# Antibody mutations against the protein O46895

The target was the protein with UniProt accession O46895: MGSNKIKNLVQYEIQDFVSLNKMDTKSHDSLNLNVSKKSRYLLHRVLTNQLINNRSGNACTKTRSEVEGGGKKPWKQKGTGNARAGSSNSPLWKGGGVTFGPKPRTFSNKTNKKERLLALTTALYLKSNNTKVINLDNLDFTNLKTRDLVIKCSNLIENYKKDQKILFVAEPTASGLWRYVKNISNVDLIYTTGLDLKKILQAHHIIFTCKALNDVKEVFNEQ

The starting antibody Fv, with each chain numbered sequentially, was: VH: EVQLVESGGGLVKPGGSLRLSCAASGFTFDDYYMHWVRQAPGKGLEWVGEIYPSSGWTDYNEKFKSRFTISLDNSKNTLYLQMGSLRAEDTAVYYCARESFTLYSRGPGYYFDSWGQGTTVTVSS VL: DIVMTQSPDSLAVSLGERATISCKASQSVDYYGSSYMNWYQQKPGQPPKLLIYDASNRATGIPARFSGSGSGTDFTLTISSLEPEDFATYYCQQSGYWPYTFGQGTKLEIK

Every structure and binding effect described here was predicted by computation, and none was measured.

## Heavy-chain F101W

Our first candidate, heavy-chain F101W in CDR-H3, ranked worse than the starting design. Phe101 had rested against target Arg40, whereas the tryptophan version could not be placed reliably on the target. Perhaps the larger ring did not fit. The start remained the reference, meaning the best design so far, on which the next mutation was made.

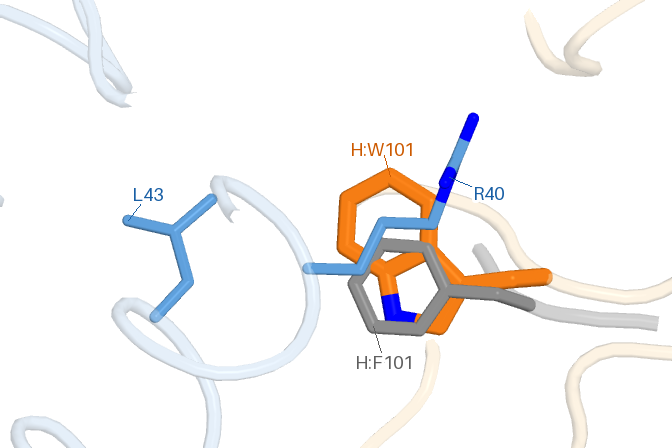
Heavy-chain F101W, with the old side chain in gray, the new one in orange, and target Arg40 and Leu43 in blue. Each close-up shows one of several predicted models, with close polar atoms joined by dashes; only those that persist from model to model count as bonds in the text.

## Heavy-chain F101Y

With heavy-chain F101Y, predicted binding was about the same. Tyrosine, which adds only a hydroxyl, still lay against target Arg40. The antibody shifted, gaining some contacts, such as a hydrogen bond from heavy-chain Tyr104 to target Lys127, and losing others, such as that from heavy-chain Tyr110 to the Arg40 backbone. These exchanges apparently balanced out, and Phe101 stayed.

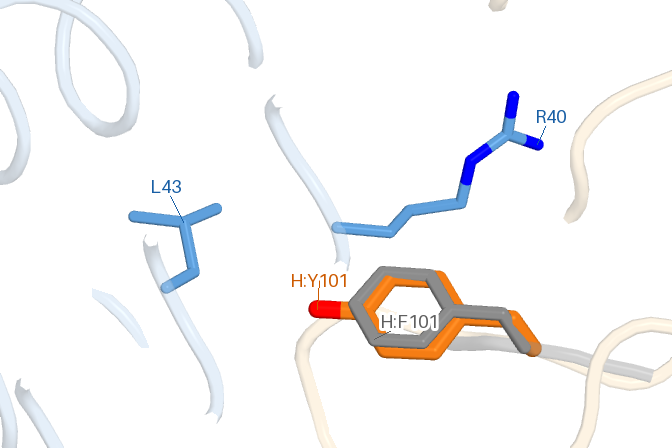
Heavy-chain F101Y beside target Arg40 and Leu43.

## Heavy-chain S105D

Further along CDR-H3, heavy-chain S105D was predicted to boost binding slightly. Serine had only grazed target Leu47, and aspartate found no lasting partner. The pose moved, and heavy-chain Tyr110 lost its hydrogen bond to the backbone of target Arg40. A negative charge might suit a site so rich in lysine and arginine, but the contacts did not explain the gain. This candidate became the reference.

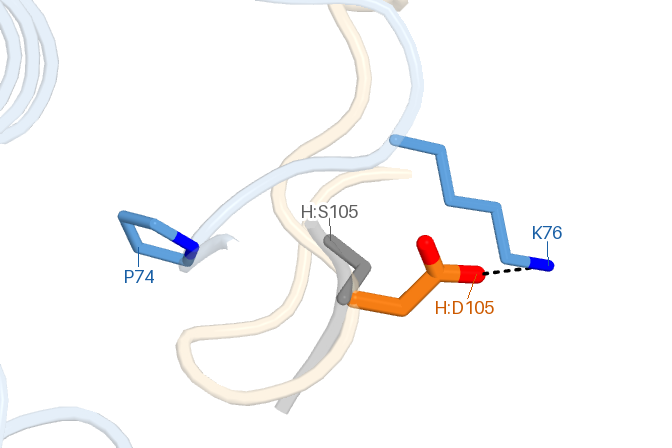
Heavy-chain S105D with target Pro74 and Lys76, the old binder overlaid on the new pose.

## Heavy-chain F101W with Asp105 in place

When heavy-chain F101W was made in this new reference, it ranked far worse. Once again, a phenylalanine lying against target Arg40 gave way to a tryptophan with no dependable pose. Taken together, the candidates at this position suggested room for a single aromatic ring but not a fused one. Phe101 was retained.

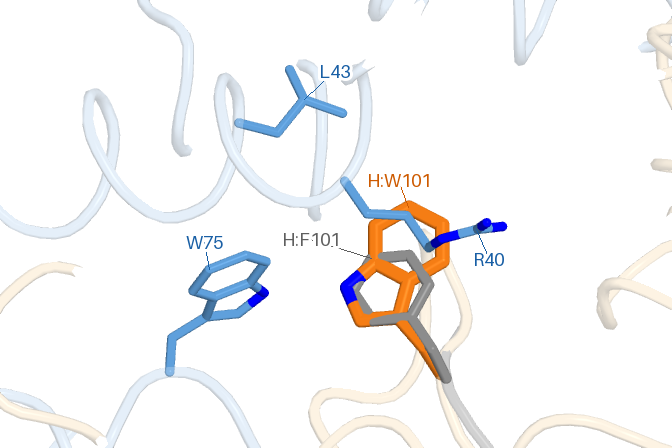
Heavy-chain F101W near target Arg40, Leu43 and Trp75.

## Light-chain Y97S

Over in CDR-L3, light-chain Y97S made predicted binding weaker. Tyrosine had just brushed target Tyr41, while serine hydrogen-bonded to that residue through its own backbone. So why the decline? The antibody shifted, and although other contacts formed, heavy-chain Trp57 left target Ile6, and light-chain Tyr31 let go of target Tyr41 and Arg45. The lost packing may have outweighed the gains. The mutation was dropped.

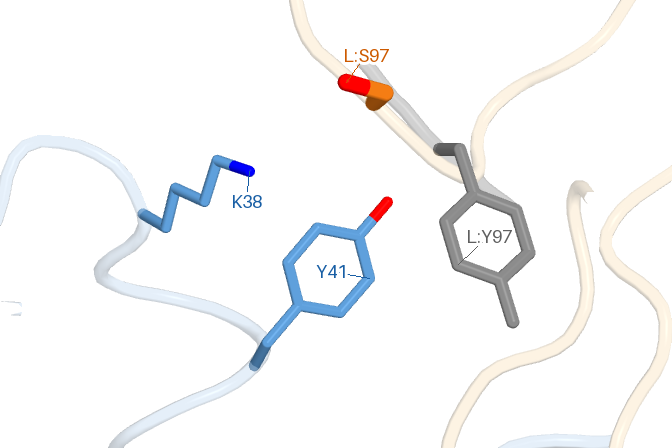
Light-chain Y97S with target Lys38 and Tyr41.

## Light-chain Y97N

Light-chain Y97N ranked about level with the reference. In place of tyrosine's glancing contact with target Tyr41, asparagine made a hydrogen bond to target Lys38. Among other changes, heavy-chain Asp59 gained a salt bridge to target Lys37, while light-chain Tyr31 lost its bond to target Arg45. The new polar contacts brought no net advantage, and the reference stood.

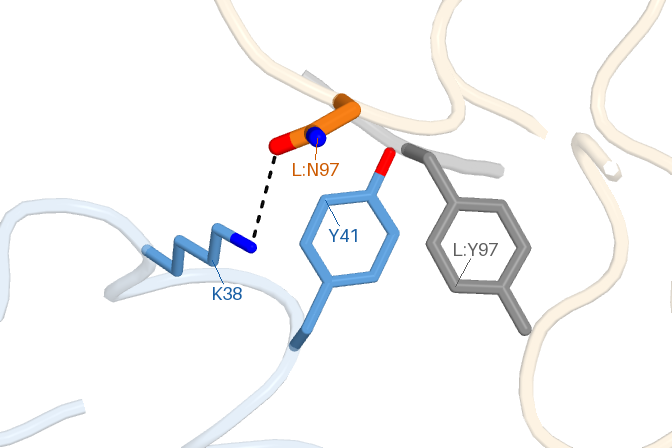
Light-chain Y97N beside target Lys38 and Tyr41.

## Heavy-chain W57F

The modelled interface deteriorated sharply with heavy-chain W57F, in CDR-H2. Tryptophan had spread across target Ile6, Val35, Lys37 and Tyr125, a largely hydrophobic patch. Phenylalanine yielded no trustworthy pose, so we could only infer that the smaller ring covered too little of that surface. Trp57 was kept.

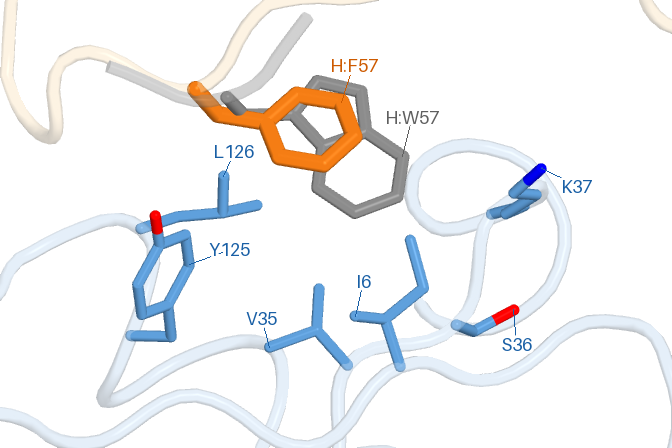
Heavy-chain W57F among target Ile6, Val35, Lys37 and Tyr125.

## Light-chain Y97D

Back in CDR-L3, light-chain Y97D ranked slightly better. Aspartate exchanged the faint contact with target Tyr41 for a salt bridge to target Lys38. Light-chain Tyr31 lost its bond to target Arg45, but it had done so with serine and asparagine too, so that loss could not distinguish them. Charge pairing was the likelier source of aspartate's small edge. The mutation joined heavy-chain S105D in the reference.

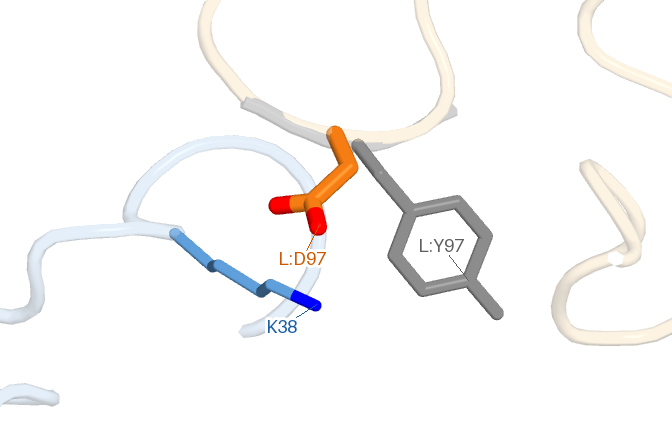
Light-chain Y97D and target Lys38, with the old binder superimposed on the new pose.

## Heavy-chain Y52F

Heavy-chain Y52F, in CDR-H2, was predicted to diminish binding greatly. Tyr52 had leaned on target Leu126, and removing just its hydroxyl left the complex without a reliable pose. That hydroxyl had shown no hydrogen bond to the target, so the contacts offered no explanation, although it might have supported the antibody's own loops. The reference kept its tyrosine.

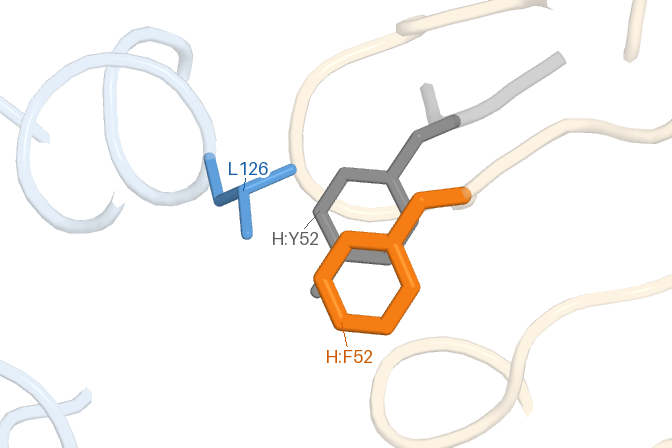
Heavy-chain Y52F next to target Leu126.

## Heavy-chain L103V

Predicted binding was far weaker with heavy-chain L103V, in CDR-H3. Leucine had nestled among target Leu126, Lys127 and Leu201, whereas the valine candidate's placement was uncertain. Valine is also hydrophobic, but it is shorter and branches closer to the backbone, so it may have fallen short of those residues or altered the loop. Leu103 stayed.

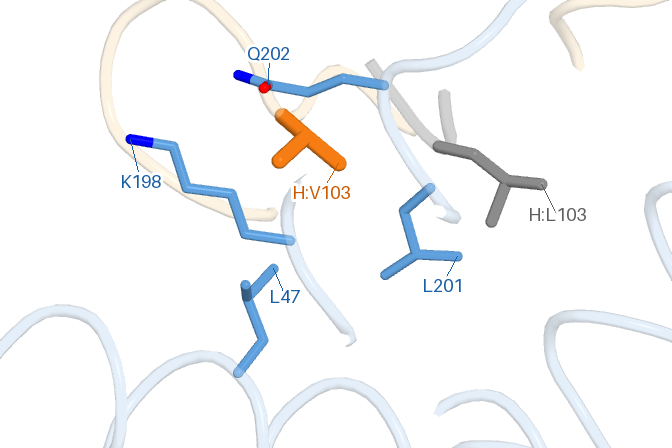
Heavy-chain L103V with target Leu47, Lys198, Leu201 and Gln202, the old binder overlaid on the new pose.

## Heavy-chain R106L

With heavy-chain R106L, also in CDR-H3, the modelled interface improved. Arginine had touched target Leu47 and Leu201 while its backbone hydrogen-bonded to target His44. In a shifted pose, leucine gave up that bond but packed against Leu43 and His44 as well as Leu47 and Leu201. Light-chain Tyr31 also regained its bond to target Arg45. A nonpolar side chain plausibly suited this leucine-rich helical surface better than a charged one, and the mutation entered the reference.

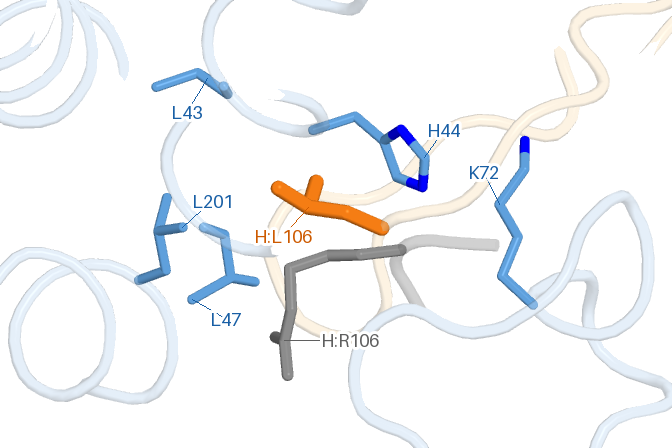
Heavy-chain R106L among target Leu43, His44, Leu47 and Leu201, with the old binder superimposed on the new pose.

## Heavy-chain G107E

Next door, heavy-chain G107E left predicted binding essentially unchanged. Glycine had scarcely met target His44 and Lys72. As the pose moved, glutamate formed a salt bridge to target Lys73, hydrogen-bonded to Gln77 and, through its backbone, to Thr80, and lay against residues including Trp75. However, heavy-chain Leu106 lost target Leu43. That loss, or the cost of ordering a target loop, may have cancelled the gains. The mutation was not carried forward.

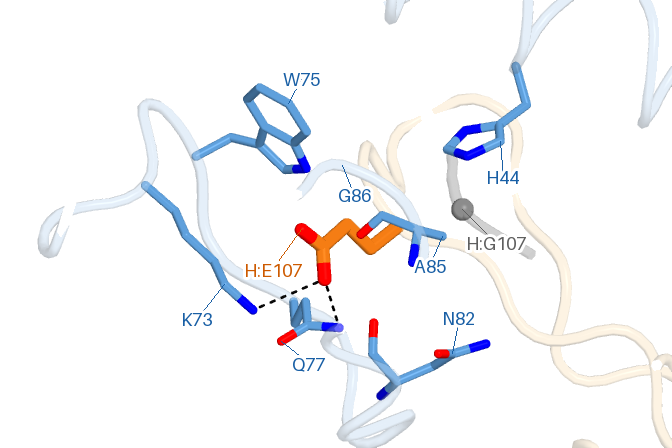
Heavy-chain G107E with target His44, Lys73, Trp75 and Gln77, the old binder overlaid on the new pose.

## Heavy-chain W57M

In CDR-H2, heavy-chain W57M ranked worse. Methionine held on to target Val35 and Tyr125 but missed Ile6 and Lys37, which tryptophan had also covered. The antibody shifted, and light-chain Tyr31 traded target Tyr41 and Arg45 for Lys38. As with phenylalanine, the result suggested that this patch favored tryptophan's broad face, though flexible methionine may have adapted more easily. Trp57 remained.

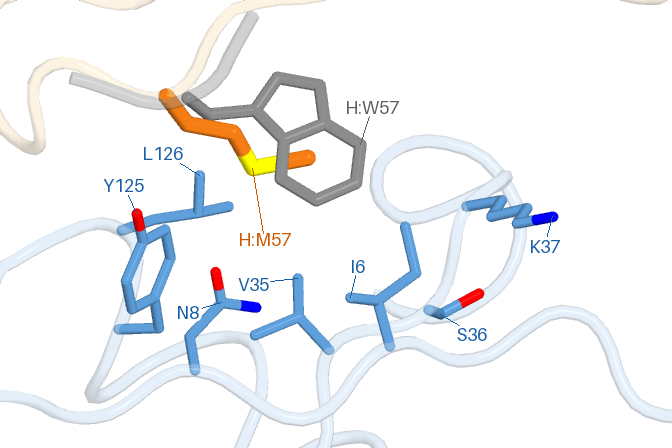
Heavy-chain W57M near target Ile6, Val35, Lys37 and Tyr125.

## Light-chain W98D

Light-chain W98D, in CDR-L3, ranked about the same as the reference. Tryptophan had lain against target Lys38, Arg40 and Tyr41, while aspartate merely skimmed Lys37. In the altered pose, light-chain Tyr32 picked up target Tyr41, though some heavy-chain contacts disappeared. That new packing, or an acid near the target's lysines, might have compensated, but the contacts did not settle the matter. The reference was unchanged.

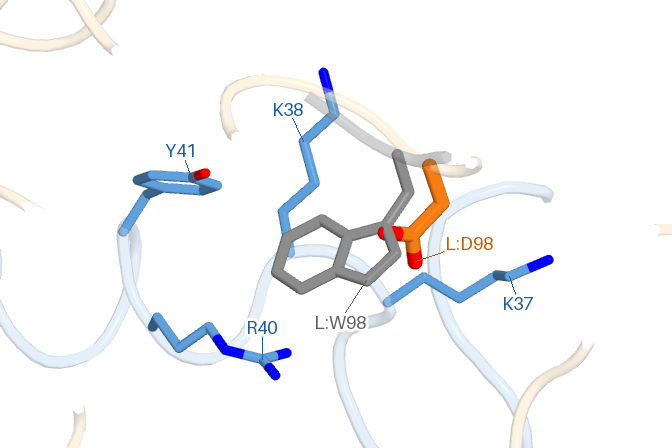
Light-chain W98D beside target Lys37, Lys38, Arg40 and Tyr41.

## Heavy-chain S105D and R106L with light-chain Y97D

The best design overall carried heavy-chain S105D and R106L together with light-chain Y97D. It ranked far better than the start, and its interface was predicted with moderate confidence.

Its sequence was: VH: EVQLVESGGGLVKPGGSLRLSCAASGFTFDDYYMHWVRQAPGKGLEWVGEIYPSSGWTDYNEKFKSRFTISLDNSKNTLYLQMGSLRAEDTAVYYCARESFTLYDLGPGYYFDSWGQGTTVTVSS VL: DIVMTQSPDSLAVSLGERATISCKASQSVDYYGSSYMNWYQQKPGQPPKLLIYDASNRATGIPARFSGSGSGTDFTLTISSLEPEDFATYYCQQSGDWPYTFGQGTKLEIK

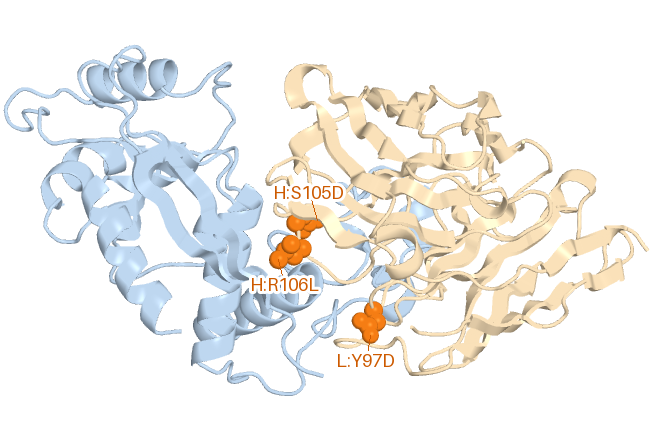
The whole final complex, with the target in pale blue, the binder in pale orange and the side chains that differ from the start as orange spheres.

So what did the predictions favor against this target? First, they favored well-fitted hydrophobic side chains on the heavy chain: tryptophan at 57 over target Ile6, Val35 and Tyr125, tyrosine at 52 against target Leu126, leucine at 103 between target Leu126 and Leu201, and leucine at 106 on the patch around target Leu43 and Leu47.

Second, the models surrounded the target's basic residues with acids and rings. Target Arg40 formed salt bridges with heavy-chain Glu50 and Glu99 and lay against heavy-chain Tyr33 and Tyr110, none of which was varied. It also met heavy-chain position 101, where phenylalanine and tyrosine served about equally. Aspartate was mildly preferred at light-chain 97, facing target Lys38, and at heavy-chain 105, where it had no steady partner. Heavy-chain 107 and light-chain 98 tolerated an acid without benefit, so a change in contacts alone was a poor guide.

Finally, the predictions argued against serine at light-chain 97 and against seemingly gentle heavy-chain mutations: enlarging Phe101 to tryptophan, shrinking Trp57 or Leu103, or removing the hydroxyl from Tyr52.